# Minibinder design against a CoA-binding protein

The target was a CoA-binding protein from Bdellovibrio bacteriovorus.

Target sequence: MKEKVAILGASKNPERYSYLALKMLQEYGHTVFPVNPGLNEIEGVPVTASLSDLQGIDTVTLYMNPKNLEPHVDKIIKLKPRRVIFNPGTESREIETALQNAGIETLEACTLVMLRTNQFEK

Starting binder sequence: QRFRDILEEAENPEEAFEMFIPEFLEWAEENGLSDEEELRIAHAYMKEMRRYFARRAGEDDDDDDDYQ

Computed backbone of the complex, before any changes:
Amino acid sequence: MKEKVAILGASKNPERYSYLALKMLQEYGHTVFPVNPGLNEIEGVPVTASLSDLQGIDTVTLYMNPKNLEPHVDKIIKLKPRRVIFNPGTESREIETALQNAGIETLEACTLVMLRTNQFEK
Amino acid sequence: QRFRDILEEAENPEEAFEMFIPEFLEWAEENGLSDEEELRIAHAYMKEMRRYFARRAGEDDDDDDDYQ
């Protein structure tokens, strides 16, 4: 099942895995919404400044350390995605618990690995 | 051993990931890992890979673009 995926912490830097995640999610046929208040587009894909401007997102994949992630937690809860993926370096038990308490599935994984192993669409 | 060779040989993070994933999956199959174990262990390897390339690209380990 193809998903609508928001990348929180999207980047224009090809040396960052969030950049590769954008490309790979599109290669697998997903609709991707990169989020970064400092960018307008990444490789021709329009970038959204805030999660508050999105709706109907199935998965939020995190590429932002917990300190920088904290101000976005209420926006994630309001967005009500089906799940949130904590990629390497983004993990926080407190934030994960807050999302779970709001009824959102959380997963500590790597989006790229999930795609290559056919586990993203499970 | 194999993982360090990938880091030293790969020119960029994308190449490193593409070299890593088939080796990792072969190893995971040989060791009978569950899907949950597979994702968890890969997460740890990807964390090290991310940190390696952040250091190689600059001095700002804490200022990784993905973690602003």

All structures and binding effects described here were computed rather than measured, so however plausible, they remain predictions.

## Ile21 to Pro, Leu39 to Ala, Met46 to Phe, Arg50 to Gln

The starting binder was the first parent, meaning the best design so far. Its Ile21, in helix 2, touched the target's Val113 and Arg116. In helix 3, Leu39 met target Met114 and Gln119, Met46 met Tyr17 and Cys110, and Arg50 hydrogen-bonded to Pro88's backbone.

With all four mutations, predicted binding ended up far weaker. No reliable complex emerged, leaving the cause open, although proline often disrupts helices.

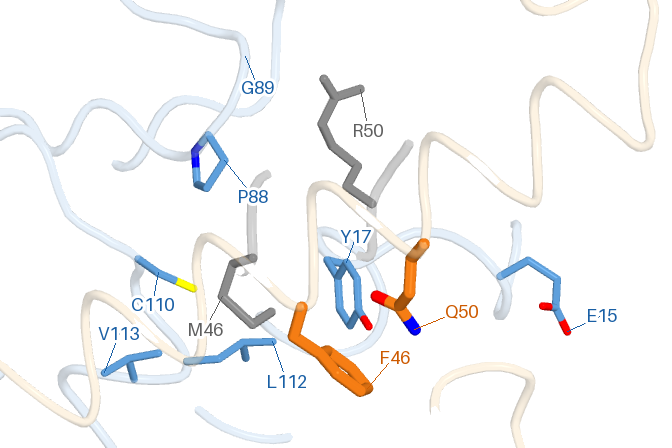
Met46 to Phe and Arg50 to Gln, overlaid on the parent's pose near target Tyr17, Pro88 and Cys110, with old side chains gray, new ones orange and target residues blue. The close-ups each come from a single predicted structure, whose polar contacts are dashed; the discussion ignores those that don't recur across predictions.

## Leu25 to Tyr, Tyr67 to Met

Leu25, in helix 2, rested against target Thr117, and Tyr67, in the binder's tail, against target Tyr63 and Met64.

These mutations left predicted binding about where it was, and the parent stayed. Tyr25 still reached Thr117, while Met67 only grazed target Ser11 and Asn36, suggesting that the tail's original aromatic contact was dispensable.

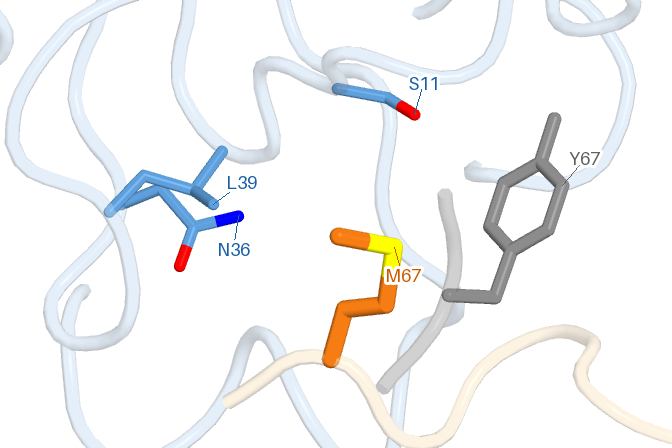
Tyr67 to Met near target Ser11 and Asn36, with the parent overlaid on the new pose.

## Ile21 to Tyr, Leu39 to His

Ile21 and Leu39 lay against the target helix carrying Val113 and Met114.

This variant was dropped, with much poorer predicted binding. The binder shifted: Tyr21 kept target Arg116 but lost Val113, and His39 left Met114, touching Ala109 and hydrogen-bonding to Gln119. A bulkier or more polar ring may have fitted this nonpolar patch badly.

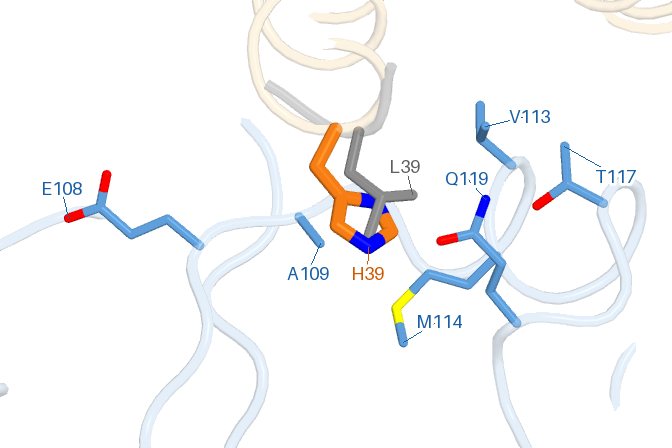
Leu39 to His beside target Ala109, Met114 and Gln119.

## Asp35 to Pro, Arg50 to Ser

Asp35, at the start of helix 3, touched target Gln119, and Arg50 bonded to target Pro88's backbone.

The predicted affinity roughly equalled that of the parent, which was retained. Pro35 and Ser50 merely brushed target Gln119 and Tyr17, respectively. Neither original contact seemed essential, and helices tolerate proline best in their first turn.

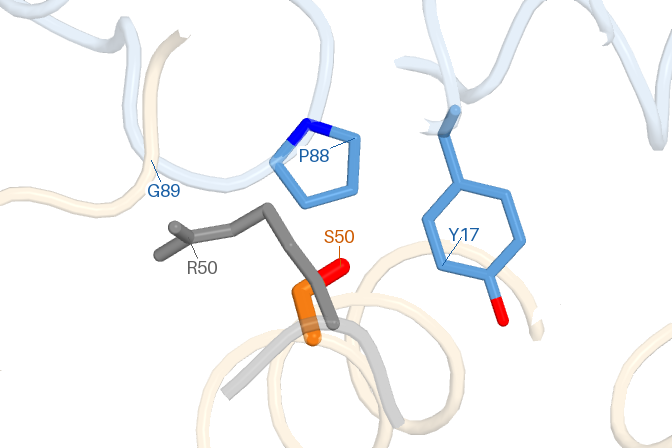
Arg50 to Ser near target Tyr17 and Pro88.

## Glu23 to Trp, Asp65 to Glu

Glu23, in helix 2, had no stable target partner. Asp65, in the tail, formed a salt bridge with target Arg16.

Introducing the pair brought a steep decline in predicted binding, and both were discarded. No dependable pose was available to explain it. Glutamate preserves aspartate's charge, but its extra length can alter salt-bridge geometry.

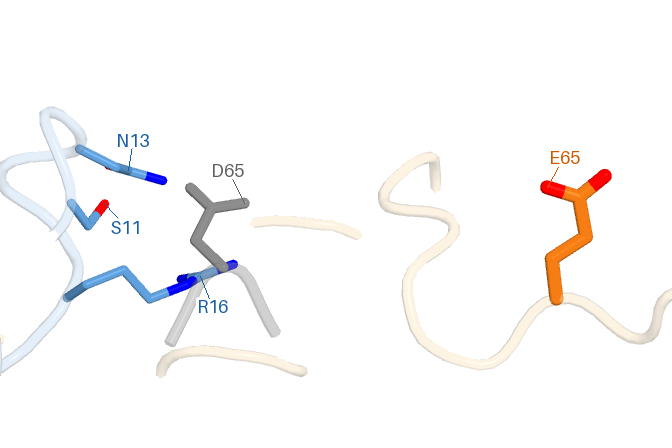
Asp65 to Glu, overlaid on the parent's pose near target Ser11, Asn13 and Arg16.

## Lys47 to Leu, Asp63 to Gln

Lys47, in helix 3, touched target Pro88 and paired with Glu91. The tail's Asp63 grazed target Arg16.

Predicted binding was on par with the parent's, so neither mutation was kept. Leu47 retained Pro88, and Gln63 still grazed Arg16. New contacts, from binder Met46 to target Val113 and binder Asp64 to target Met64 and Asn65, may have offset the lost salt bridge.

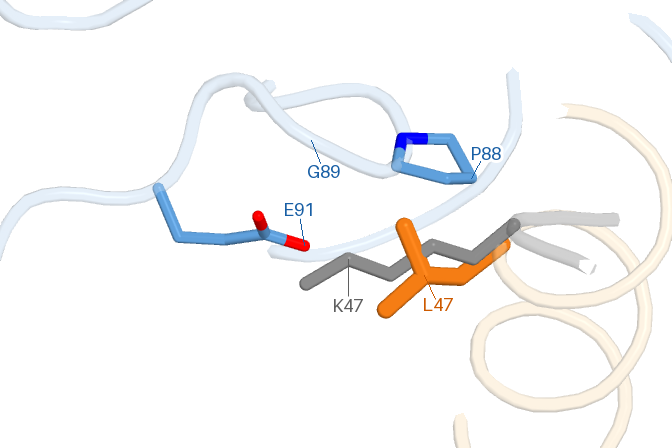
Lys47 to Leu beside target Pro88 and Glu91.

## Glu14 to Gln, Asp35 to Ser, Met49 to Asp, Tyr67 to Asp

Glu14, in helix 2, touched target Leu20 and paired with Lys23. Met49, in helix 3, lay on target Tyr17; Asp35 met Gln119, and Tyr67 met Tyr63 and Met64.

With these swaps, the binder was predicted to be much weaker and was set aside. Gln14 lost its salt bridge, Ser35 loosened, and Asp67 had no lasting partner. Asp49 hydrogen-bonded to target Tyr17, but placing a charge against that ring may have been costly. Positions 35 and 67 had already tolerated changes, making 14 and 49 likelier suspects.

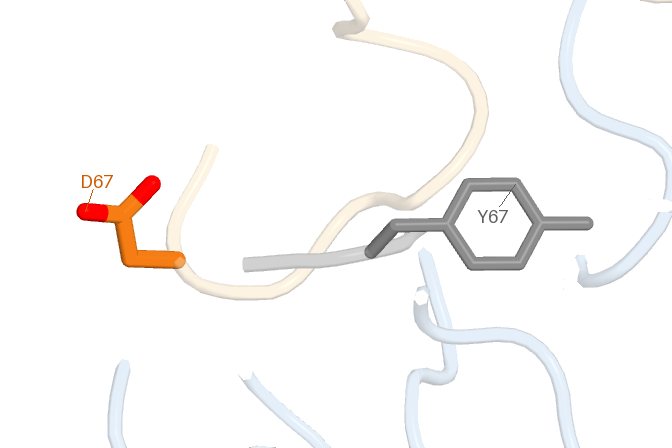
Tyr67 to Asp, with the parent overlaid on the new pose and no target residue near enough to draw.

## Ala16 to Asn, Asp66 to Asn

Ala16, in helix 2, lightly touched target Tyr17, and the tail's Asp66 leaned on target Arg16.

These mutations shifted predicted binding sharply for the worse and were rejected. Without a trustworthy pose, contacts offered no explanation, though asparagine generally supports helices less well than alanine.

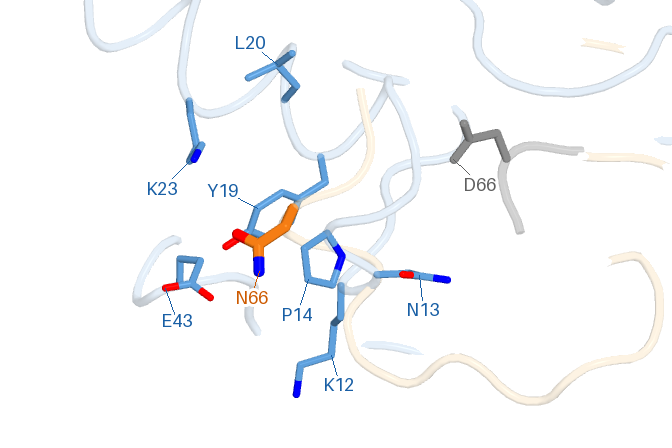
Asp66 to Asn, overlaid on the parent's pose near target Lys12, Asn13 and Tyr19.

## Ile21 to Val, Tyr67 to Phe

Ile21 spanned target Val113 and Arg116, while Tyr67 met target Tyr63 and Met64.

The variant offered no clear predicted gain or loss, and the parent remained. Val21 kept only Arg116, and Phe67 settled against target Asn36, Pro37 and Met64. Valine's resemblance to isoleucine may explain why this design fared better than those carrying Pro21 or Tyr21.

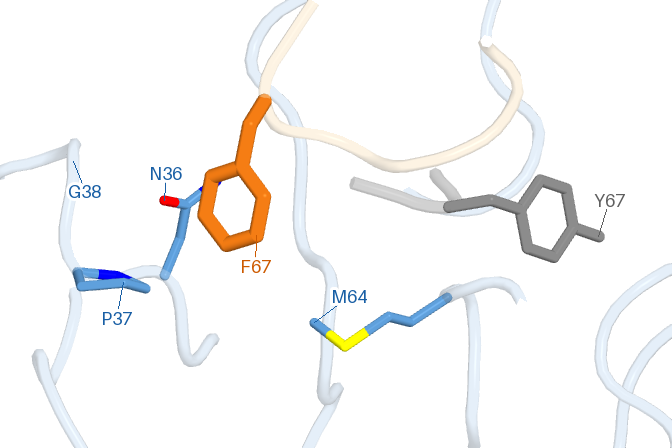
Tyr67 to Phe near target Asn36, Pro37 and Met64, with the parent overlaid on the new pose.

## Asp35 to Lys, Asp66 to Phe

Asp35 touched target Gln119, and Asp66 touched target Arg16.

The predicted affinity exceeded the parent's, and this design became the new parent. Lys35 stayed on Gln119, while Phe66 moved against target Gly9, Val35, Asn36, Pro37 and Met64. Covering this largely nonpolar surface with a ring plausibly helped, although the two mutations were not separated.

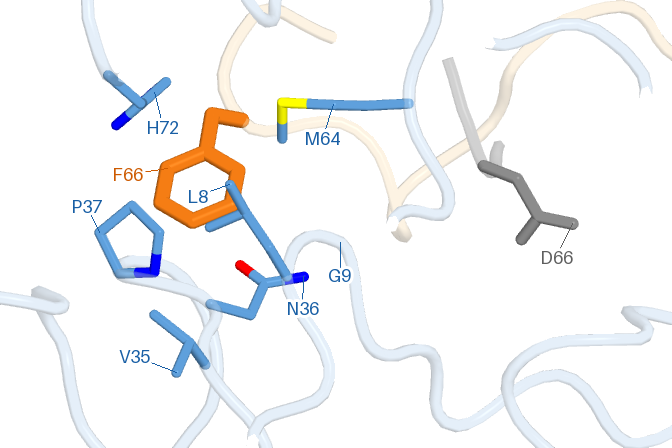
Asp66 to Phe among target Val35, Asn36, Pro37 and Met64, with the parent overlaid on the new pose.

## Glu23 to Trp, Leu25 to Lys

Glu23 still lacked a target partner, and Leu25 rested on target Thr117.

Introducing these mutations improved predicted binding, and both were carried forward. Trp23 made no stable target contact and Lys25 stayed on Thr117, so contacts did not explain the gain. Tolerance of Trp23 here cast suspicion on Asp65 to Glu in the earlier pairing, although the parent had changed.

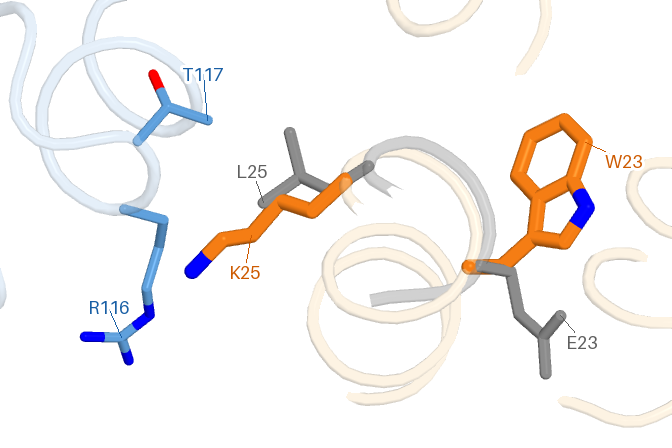
Leu25 to Lys and Glu23 to Trp, shown with target Arg116 and Thr117.

## Glu14 to Lys, Glu38 to Ile

In this parent, Glu14 touched target Leu20 without a salt bridge. Glu38, in helix 3, hydrogen-bonded to target Gln119.

Predicted binding was comparable to that of the parent, which stayed. Lys14 retained Leu20, and Ile38 brushed target Thr117 and Gln119. Neither negative charge appeared necessary.

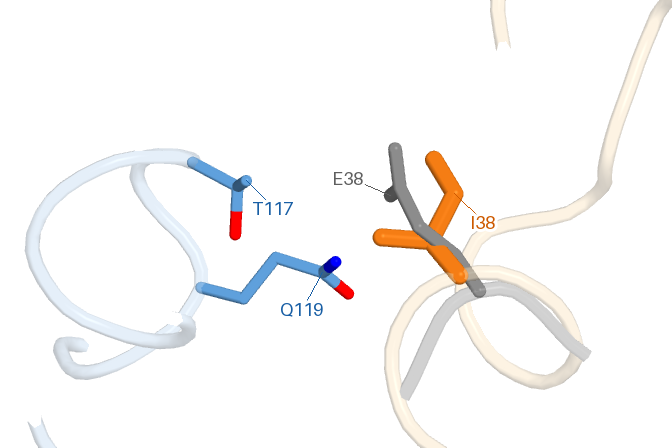
Glu38 to Ile near target Thr117 and Gln119.

## Glu18 to Asp, Leu39 to Val, Met49 to Phe, Glu59 to Asp

Glu18, in helix 2, paired with target Arg116, and the tail's Glu59 with Arg16. Leu39 touched target Leu107 and Gln119, and Met49 touched Tyr17.

With these substitutions, predicted binding ended up far weaker, and none was kept. Asp59 preserved its salt bridge, but Asp18 did not. Val39 touched only target Ala109, Phe49 scarcely met Tyr17, and binder Asp64 lost target Met64 and Asn65. Shorter reach at 18 and 39 may have contributed.

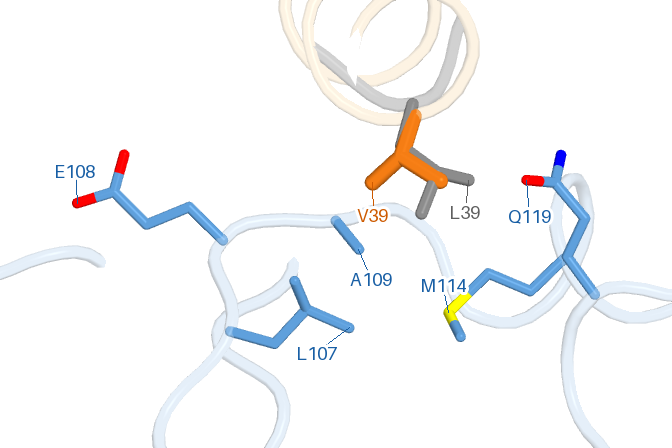
Leu39 to Val near target Leu107, Ala109 and Gln119.

## Asp5 to Glu, Glu38 to Ile, Ala42 to Gly, Glu59 to Ile

Asp5, in helix 1, had no steady partner. Glu38 bonded to target Gln119, Ala42 in helix 3 touched Val113, and Glu59 paired with Arg16.

Together, the mutations shifted predicted binding favorably, giving a new parent. Glu5 remained unengaged, Ile38 settled on target Thr117, and Gly42 and Ile59 only grazed their former partners. Binder Leu39 regained target Met114, Glu14 regained Lys23, and Asp63's backbone bonded to Arg16, while Lys25 left Thr117 and His43 left Asn87. Glycine may have let helix 3 sit differently, but no mutation could be credited alone.

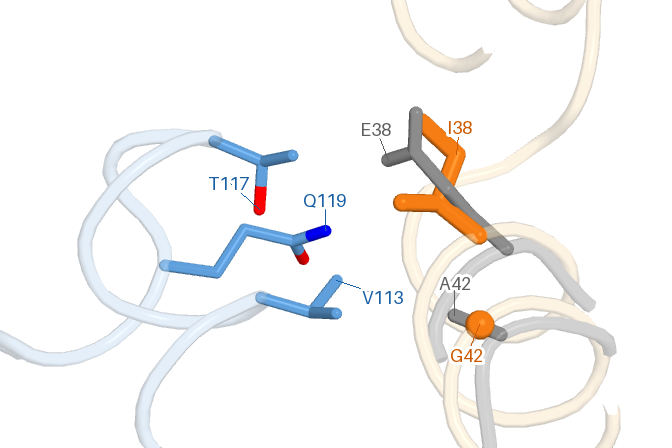
Glu38 to Ile and Ala42 to Gly beside target Val113, Thr117 and Gln119.

## Ser34 to Thr, Ala54 to Leu

Neither Ser34, just before helix 3, nor Ala54, within it, consistently touched the target.

The variant showed no real predicted gain or loss and was not adopted. Thr34 stayed unengaged, and Leu54 grazed target Arg16. Binder Arg50 and the tail traded partners, apparently for equivalent contacts.

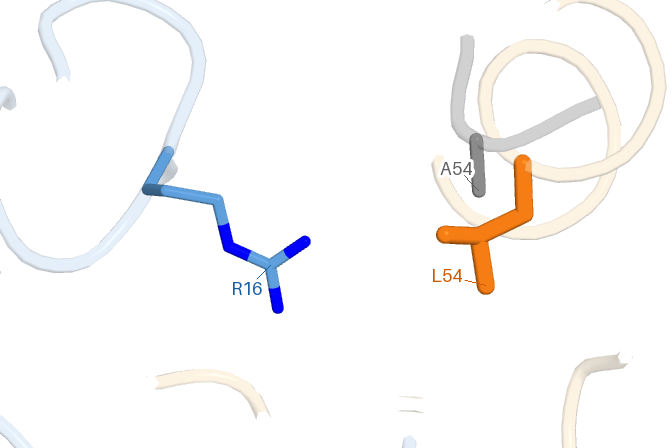
Ala54 to Leu near target Arg16.

## Asp63 to Glu, Phe66 to Asp

Asp63's backbone bonded to target Arg16. Phe66 was nestled among target Leu8, Gly9, Val35, Asn36, Pro37, Met64 and His72.

The predicted affinity approximately matched that of the parent, which was kept. Glu63 brushed target Asn65, Asp66 hydrogen-bonded to Ser18, and binder Asp64 and Asp65 lost some contacts. Binder Tyr67 moved onto target Asn36, Pro37 and His72, suggesting that a neighboring ring could stand in for Phe66.

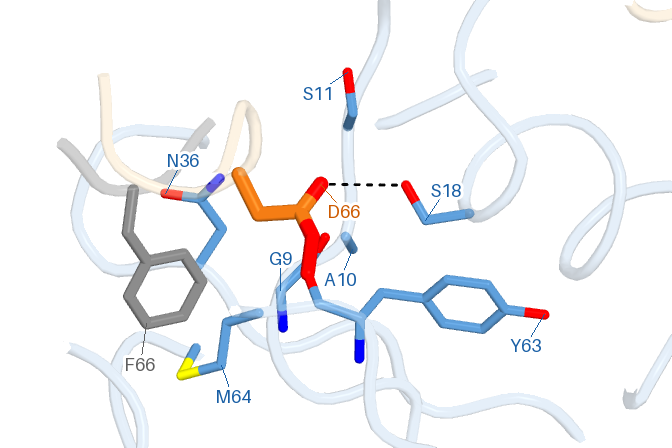
Phe66 to Asp near target Ser18, Asn36 and Met64.

## Leu39 to Phe, Met46 to Ala

Leu39 touched target Leu107, Met114 and Gln119, while Met46 spanned target Tyr17, Cys110 and Val113.

Introducing these mutations lowered predicted binding, so the parent stood. Phe39 kept its partners and added target Ala109, but Ala46 reached only Cys110, and binder Glu14 lost its salt bridge. Small packing gains elsewhere perhaps failed to make up for a gap left by methionine, though Phe39 could also have been responsible.

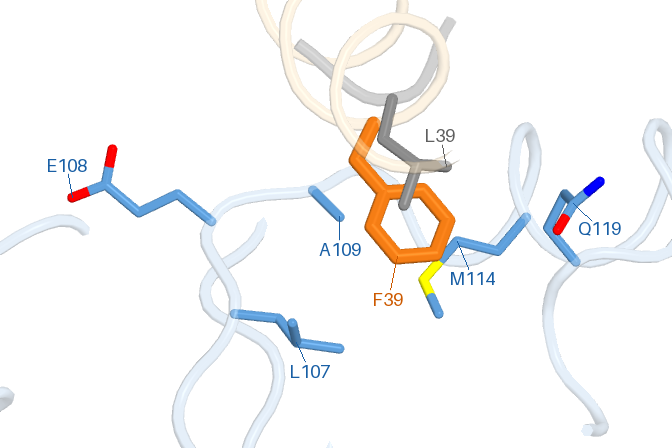
Leu39 to Phe beside target Leu107, Ala109, Met114 and Gln119.

## The final design

The best design carried Asp5 to Glu, Glu23 to Trp, Leu25 to Lys, Asp35 to Lys, Glu38 to Ile, Ala42 to Gly, Glu59 to Ile and Asp66 to Phe. It had a confidently modelled interface and was predicted to bind far better than the starting binder.

Final sequence: QRFREILEEAENPEEAFEMFIPWFKEWAEENGLSKEEILRIGHAYMKEMRRYFARRAGIDDDDDDFYQ

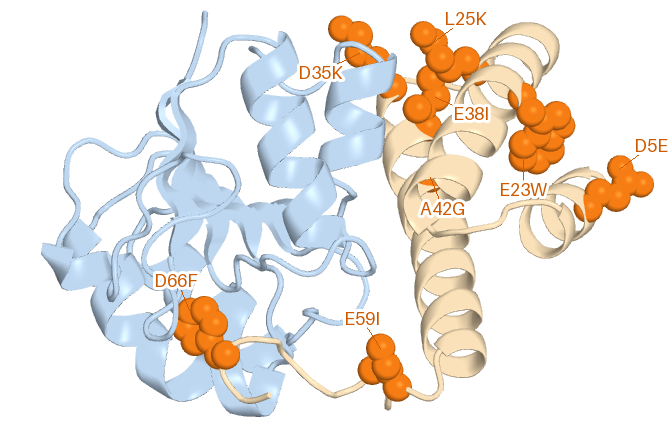
The final complex, with the target pale blue, the binder pale orange and side chains differing from the start as orange spheres.

## What the predictions favor

The predictions favored a nonpolar core on binder helices 2 and 3. Phe17 and Ile21 covered the target's Val113 region, Leu39 met Leu107 and Met114, and Met46 and Met49 met Tyr17. Around this core, binder Glu18 paired with target Arg116, and His43 bonded to Glu91. Phe17 and His43 were never mutated, so their importance rested on contacts alone.

In the tail, the predictions favored Asp65 beside target Arg16 and an aromatic ring at 66 or 67 against target Asn36 and Pro37. Binder positions 25, 35, 38, 47 and 50 accepted varied chemistry.

Changes to avoid were proline or tyrosine at binder position 21, asparagine at 16, shortening Glu18, lengthening Asp65, and replacing Leu39, Met46 or Met49. Each appeared only alongside other mutations, so these cautions remain inferences from predicted binding.